# Side-chain substitutions in a minibinder against a cyanobacterial DUF192 protein

The starting design was a 66-residue, four-helix minibinder, modelled against loops and short stretches of strand on a DUF192 domain-containing protein from Cyanobacterium. All structures and binding outcomes here were predictions, with no affinity measurements behind them.

Target sequence: MLRKSLNFFNKKYGLLIYSFGYFVLLSFPLMGCELDSSKADSPEVAVEKPHIIPELPITANTIINGEQIDLEVAKTSSQQAQGLMYRDSIAPHRGMLFPFEFPRRASFWMKNVSMPLDMIFLYGGEVVSVEANVPPCESEPCPIYGPEAIVDQVLELAGGRADELNIQQGDRISIQFLENNVK

Starting binder: MKFDKKKFKKLDKEDKKAVLKYARALLGLDKKVSEEERQRFKNSWPPEIRKAQEKFFKEILKEEEQ

Backbone model:
């Protein structure tokens, strides 16, 4: 008999958080166009095999907690296998979406990924689970991440972004696909 | 994206059942699924593949329910 049973945890807290989130942006009136020009820093210490892997086009976005996240969409098996491998970073307003041809159990790993990622597993727009701050794989075999449930797509963000955006299991995330959205 | 019946056929019984339920919801063949919920499932997919996706789901439903 297969079953997943979880502790049933039924306790409510009266929550008193008054956040005063003023999102008080200190506006600075000026131009600090660039304090430091030139971004320069690839760590090039003895790169054995430099790879220049082009980014995928941004063809979707999502708005979560008032922030727009622009998405590269990995559509093919080859694109999904590559994912975010060999990227030095991913901007906070960017992510990668992995849609599947049909829902299935997803097995994700951090092979050849050099930065922490958040993995958000989706089913019909609902968050099934979140793996936060998944670290780079330092030695094989790489750990596998994914819920026991089937999912229809996965969203990867920079590590820490799911917490910043308050993404939790059970949340609804709406994806807007840009190509052919405008008819 | 490629829709491959062999991958579907290798699933175990419970996973096949879950996929077929998903296919019915997306195709509007499950009356327990509201139109709003159905649209959320459809919006989980790139629009340029939807015609091929619907064809694939119709095919596996026909084969598995006969």
């Amino acid at each position: 008999m297969l079953r997943k049973s979880l502790n049933f945890f039924n306790k409510k807290y009266g929550l008193l958080i008054y956040s005063f989130g003023y999102f008080v942006l200190l506006s600075f009136p000026l131009m600090g166009c660039e304090l430091d020009s030139s971004k320069a820093d690839s760590p090039e210490v003895a790169v054995e095999k430099p790879h220049i892997i082009p980014e995928l086009p941004i063809t979707a976005n999502t708005i979560i907690n008032g922030e727009q996240i622009d998405l590269e969409v990995a559509k093919t098996s080859s694109q999904q296998a590559q994912g975010l491998m060999y990227r030095d970073s991913i901007a906070p307003h960017r992510g990668m979406l992995f849609p599947f041809e049909f829902p299935r159990r997803a097995s994700f790993w951090m092979k050849n990924v050099s930065m922490p990622l958040d993995m958000i597993f989706l089913y019909g727009g609902e968050v099934v689970s979140v793996e936060a701050n998944v670290p780079p794989c330092e030695s094989e075999p790489c750990p596998i991440y994914g819920p026991e449930a089937i999912v229809d797509q996965v969203l990867e963000l920079a590590g820490g972004r799911a917490d910043e955006l308050n993404i939790q299991q059970g949340d609804r995330i709406s994806i807007q696909f840009l190509e052919n959205n405008v008819k | 994206m490629k829709f491959d019946k062999k991958k579907f056929k290798k699933l175990d019984k419970e996973d096949k059942k879950a996929v077929l339920k998903y296919a019915r919801a997306l195709l509007g063949l499950d009356k327990k699924v509201s139109e709003e919920e159905r649209q959320r499932f459809k919006n989980s997919w790139p629009p340029e593949i939807r015609k091929a996706q619907e064809k694939f789901f119709k095919e596996i439903l026909k084969e598995e329910e006969q």

Binder residues Lys7, Phe8, Leu11, Val19, Phe56 and Phe57 surrounded target Phe102, while binder Tyr22 and Phe41 lay against target Tyr123. Salt bridges joined binder Lys7 to target Glu101 and binder Asp15 to target Arg105. Each round modified the best design so far, called the reference, and substitutions were carried forward only when they improved on it.

## Helix 3 and the N-terminal loop

Round 1 combined K2R and F41W. Binder Lys2 had grazed target Glu101, and Phe41 had rested on target Tyr123 and Gly124. The pair was predicted to weaken binding. The tryptophan hydrogen-bonded to the Gly124 backbone but left Tyr123, suggesting that the larger ring fitted less well.

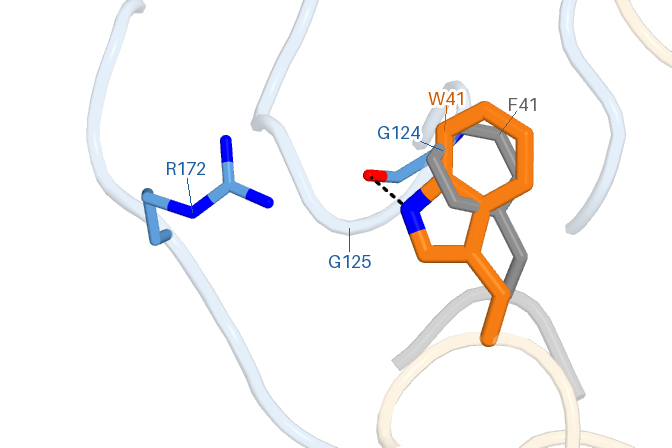
F41W near target Gly124, Gly125 and Arg172, with the old binder overlaid on the new pose (old side chain gray, new orange, target residues blue). Each close-up shows one of several predicted models, with close polar atoms joined by dashes; the text goes by what most predictions agree on, which may be fewer bonds.

Round 2 made F41A alone, removing the ring that met target Tyr123 and Gly124. The calculation strongly disfavored it. No reliable binding pose emerged, implying that this ring helped anchor the binder.

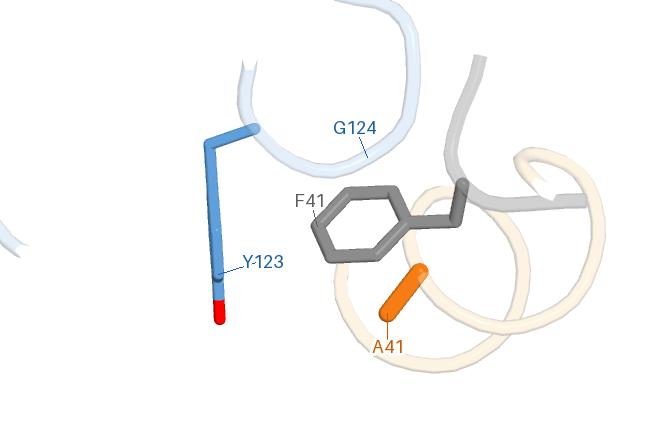
F41A beside target Tyr123 and Gly124.

In round 3, F3W replaced a ring lying on target Glu101, and R40E reversed a positive charge next to target Arg172. Predicted binding diminished. Binder Glu40 formed a salt bridge with Arg172, and the tryptophan reached both Glu101 and target Phe102, so the contacts did not explain the loss.

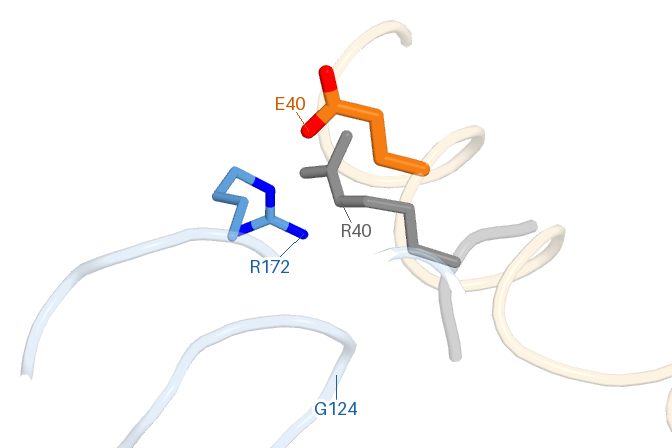
R40E with target Gly124 and Arg172.

Round 4 paired K2S, at the fringe of target Glu101, with R40K, against target Arg172. Predicted binding was essentially unchanged. The pose shifted, and binder Lys40 stayed against Arg172, adding a backbone hydrogen bond. A like charge seemed tolerable there.

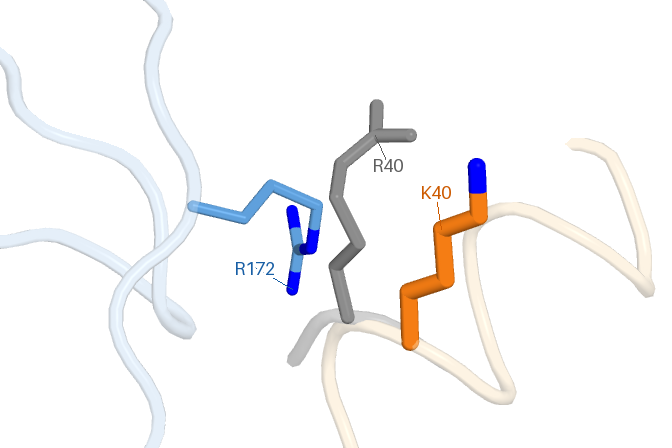
R40K and target Arg172, with the old binder overlaid on the new pose.

Round 5 introduced F3L and E48D. Binder Phe3 had leaned on target Glu101, whereas binder Glu48 had no consistent partner. The variant was disfavored by the calculation. The leucine still met Glu101, and the aspartate reached target Val182. Position 3 may have preferred phenylalanine, although neither replacement was tested alone.

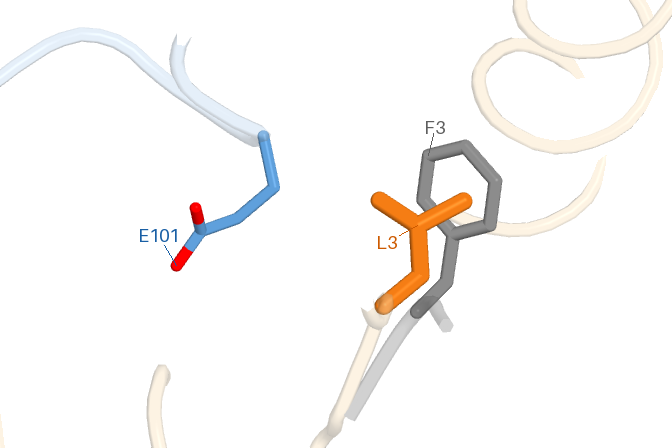
F3L and target Glu101, with the old binder overlaid on the new pose.

## The junction of helices 3 and 4

Round 6 tested N43H and P47Q. Binder Asn43 had brushed target Ile175 and Phe177, and binder Pro47 had made no lasting contact. The calculation was indifferent to the pair. The histidine only skimmed Ile175 and the glutamine found no steady partner, consistent with peripheral roles.

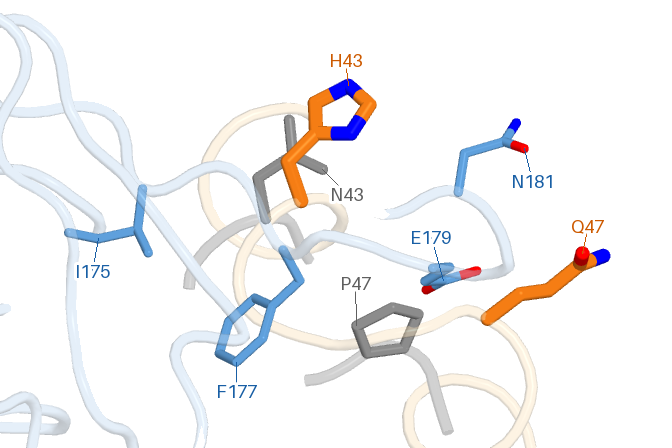
N43H and P47Q near target Ile175, Phe177, Glu179 and Asn181.

Round 7 combined P46D, at a proline resting on target Phe177, with Q53R, at a glutamine lacking stable contacts. The pair was predicted to boost binding and entered the reference. Binder Asp46 stayed on Phe177, binder Arg53 lightly touched target Glu101, and binder Val19 gained contact with target Pro103. Charge attraction or closer packing may have helped, but neither substitution was isolated.

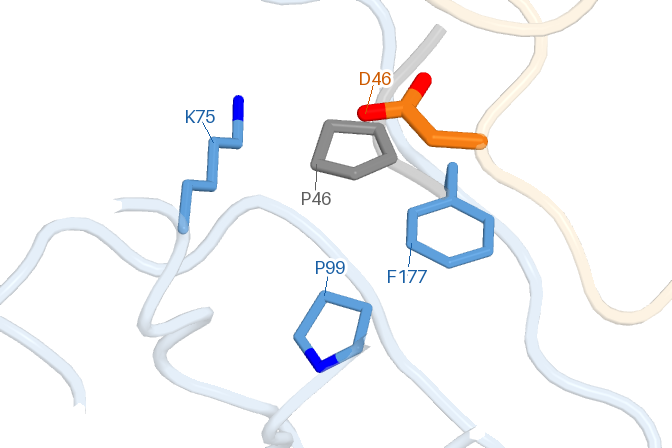
P46D with target Lys75, Pro99 and Phe177.

## The surface around target Phe102 and Tyr123

In round 8, F41G removed the side chain on target Tyr123 and Gly124, while F56Y added a hydroxyl to a ring on target Phe102. Binding was predicted to weaken sharply. The binder could not be placed with confidence. This echoed F41A, so losing that ring was probably sufficient.

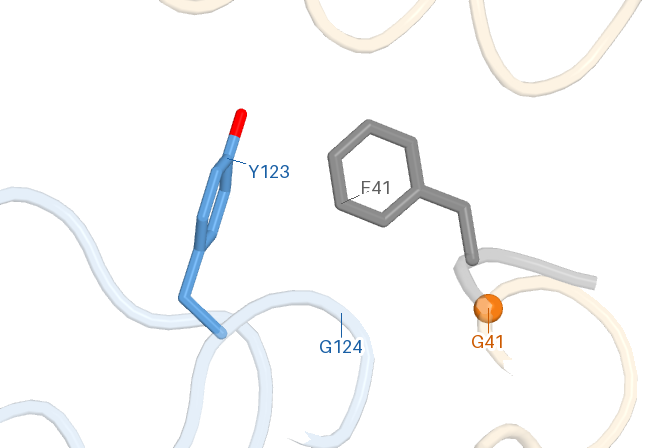
F41G beside target Tyr123 and Gly124.

Round 9 altered two residues that enclosed target Phe102, through L11F and F57H. The calculation disfavored the result. Both new side chains lost Phe102 and only grazed neighboring residues, and in the shifted pose the binder's N-terminus shed contacts. A new salt bridge from binder Asp12 to target Arg105 apparently could not offset the disturbed hydrophobic pocket.

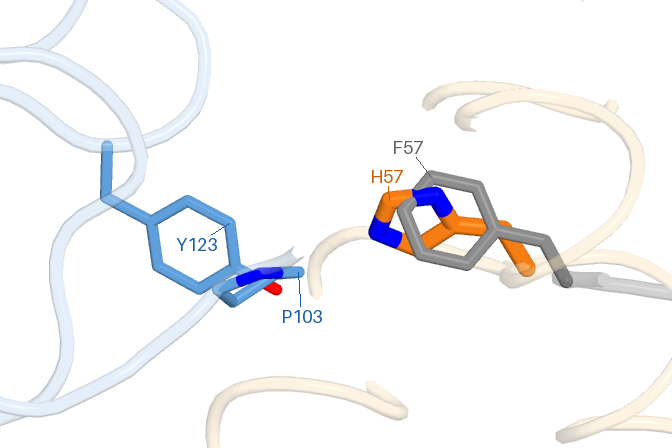
F57H near target Pro103 and Tyr123, with the old binder overlaid on the new pose.

Round 10 made K7Q and D15I, neutralizing the salt-bridge partners of target Glu101 and Arg105, respectively. This was predicted to diminish binding. Only glancing contacts replaced the bridges, the pose moved, and binder Phe8 left target Phe102. The charge pairs may have kept the pocket aligned.

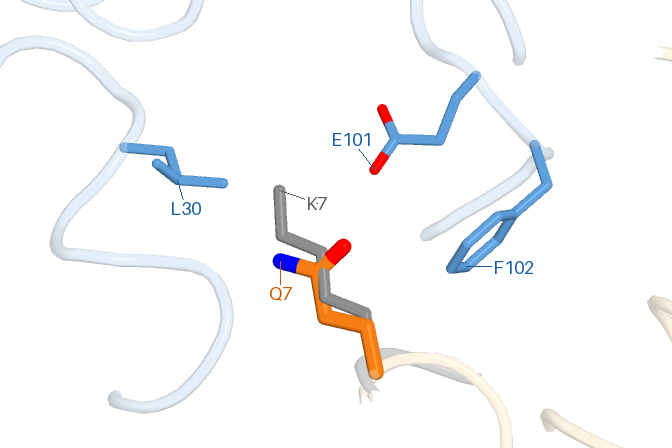
K7Q near target Glu101 and Phe102, with the old binder overlaid on the new pose.

In round 11, D15E lengthened the partner of target Arg105, and E48L replaced a residue that had skimmed target Asn181. Computed binding stayed about level. Binder Glu15 preserved the salt bridge and the leucine remained marginal, suggesting that charge mattered more than length at position 15.

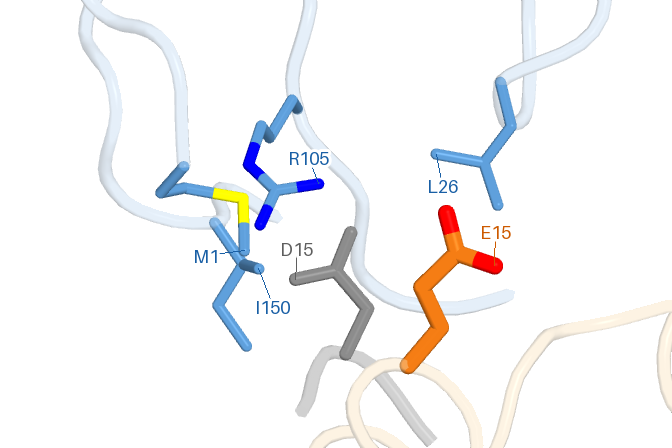
D15E with target residues including Arg105 and Ile150.

Round 12 joined F8Y, at a ring against target Phe102, with D12I, at an aspartate without a steady partner. Weaker binding was predicted. Both new residues contacted Phe102, but the pose shifted and binder Met1 lost target Pro99 and Phe100. Extra packing in one place may have displaced it in another.

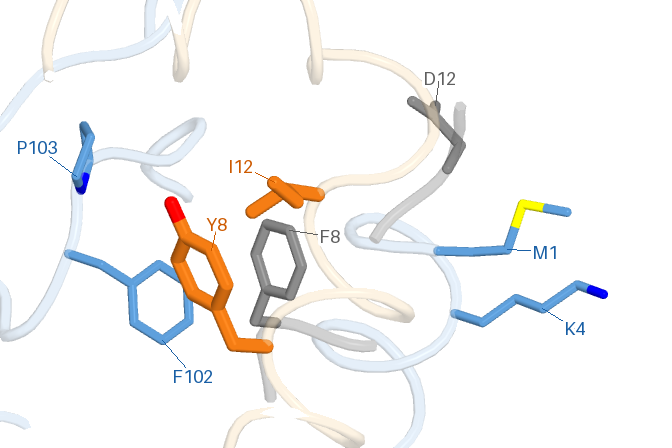
F8Y and D12I with target residues including Phe102 and Pro103.

## The loop after helix 3 and the polar contacts

Round 13 introduced D12E and W45Y. Binder Asp12 had no persistent contact, and in this reference binder Trp45 only brushed target Asp152 and Phe177. The pair was predicted to strengthen binding greatly, and both were retained. Binder Tyr45 settled against target Pro99, Asp152 and Gln153 and hydrogen-bonded to the backbones of target Phe100 and Asp152. Because binder Glu12 remained unengaged, the smaller, hydroxyl-bearing ring was the likelier contributor, though it was not tested alone.

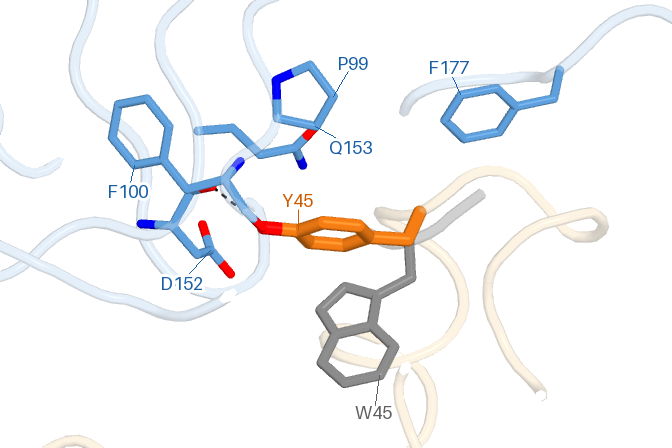
W45Y among target Pro99, Phe100, Asp152, Gln153 and Phe177.

Round 14 tested K7E and D46S. Binder Lys7 had paired with target Glu101, and binder Asp46 by then formed a salt bridge with target Lys75. The calculation strongly disfavored the variant. Both bridges disappeared, and binder Tyr45 lost packing against target Asp152 and Gln153. Placing an acid near Glu101 probably added repulsion.

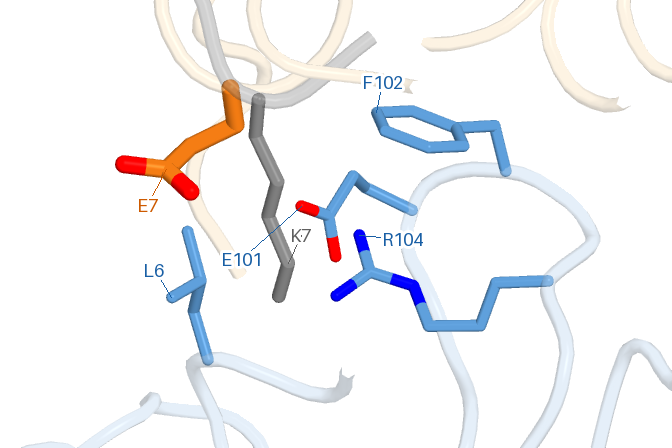
K7E with target residues including Glu101, Phe102 and Arg104.

Round 15 made the single substitution I49T, where isoleucine had no regular contact with the target. It was favored by the calculation and joined the reference. The threonine hydrogen-bonded to target Lys75, and binder Arg53 gained hydrogen bonds to the backbones of target Phe100 and Glu101. A small polar side chain appeared to suit the lysine's surroundings, despite some packing lost elsewhere.

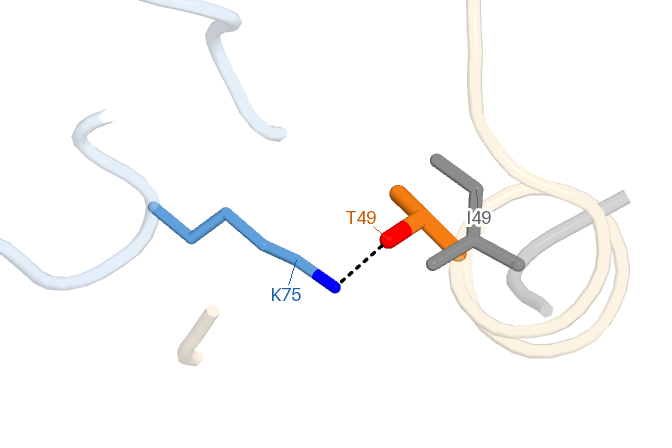
I49T beside target Lys75.

In round 16, K10E reversed a charge with no stable target partner, and D15M replaced the acid paired with target Arg105. Predicted binding diminished steeply, and no dependable pose was found. Loss of the salt bridge was a plausible cause, in line with D15I and D15E, although K10E may have contributed.

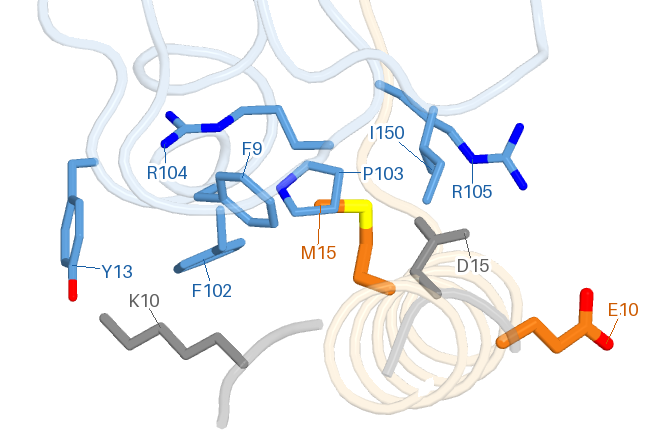
D15M and K10E near target Phe102, Arg104, Arg105 and Ile150, with the variant overlaid on the earlier design's pose.

Round 17 combined D46E and R53W. Binder Asp46 had engaged target Lys75 and Phe177, while binder Arg53 had bonded to the backbones of target Phe100 and Glu101. The pair was predicted to weaken binding substantially. The glutamate kept both partners, but the tryptophan held none, and binder Tyr45 and Thr49 lost their hydrogen bonds to Phe100 and Lys75, respectively. Either substitution could have disrupted what looked like an interdependent polar network.

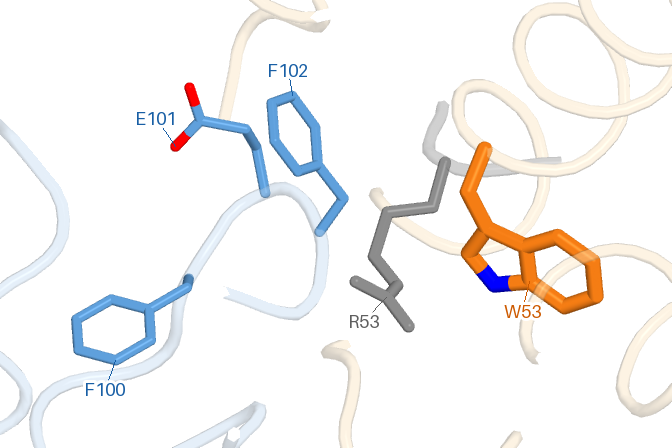
R53W near target Phe100, Glu101 and Phe102.

Round 18 paired D4N, at the edge of target Phe102, with S44T, at a serine whose backbone bonded to target Gln153. It was heavily disfavored by the calculation. Those contacts persisted and the threonine also pressed against Gln153, but binder Tyr45 lost packing with target Asp152, and binder Arg53 lost its bond to target Phe100. The added methyl may have nudged the adjacent loop, though the contacts only partly explained so large an effect.

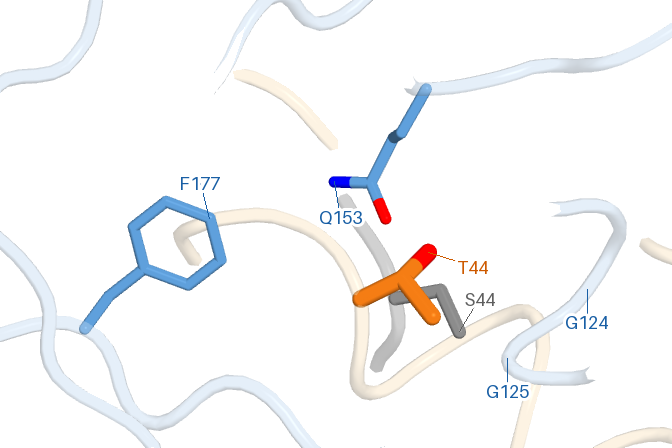
S44T with target Gly124, Gly125, Gln153 and Phe177.

## The interface as a whole

The best design was the reference from round 15, carrying D12E, W45Y, P46D, I49T and Q53R. Its interface was modelled with confidence, and it was predicted to bind far better than the starting design.

Final binder: MKFDKKKFKKLEKEDKKAVLKYARALLGLDKKVSEEERQRFKNSYDPETRKAREKFFKEILKEEEQ

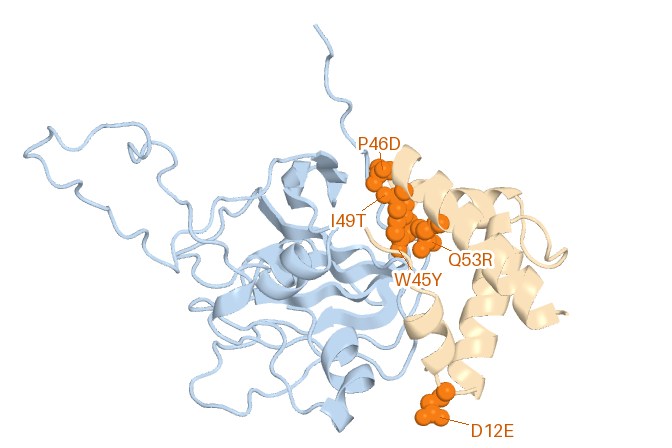
The final complex, with the target pale blue, the binder pale orange and side chains that differ from the start as orange spheres.

The predictions favored a hydrophobic pocket for target Phe102, built from binder Phe8, Leu11, Val19, Phe56 and Phe57. Flanking it, they preferred binder Lys7 and Phe3 at target Glu101, and either acid at binder position 15 for target Arg105. Binder Phe41 suited target Tyr123 and Gly124, alongside binder Tyr22, which was never varied. The favored designs also built a polar network: binder Tyr45 and Arg53 bonded to the target backbone, while binder Asp46 and Thr49 engaged target Lys75.

The calculations argued against shrinking or enlarging binder Phe41, reshaping the pocket, removing the charges at positions 7 and 15, or adding bulk at positions 44 and 53 of the completed network. Most of these preferences were inferred from paired substitutions, and a new salt bridge or packing contact did not by itself ensure better predicted binding.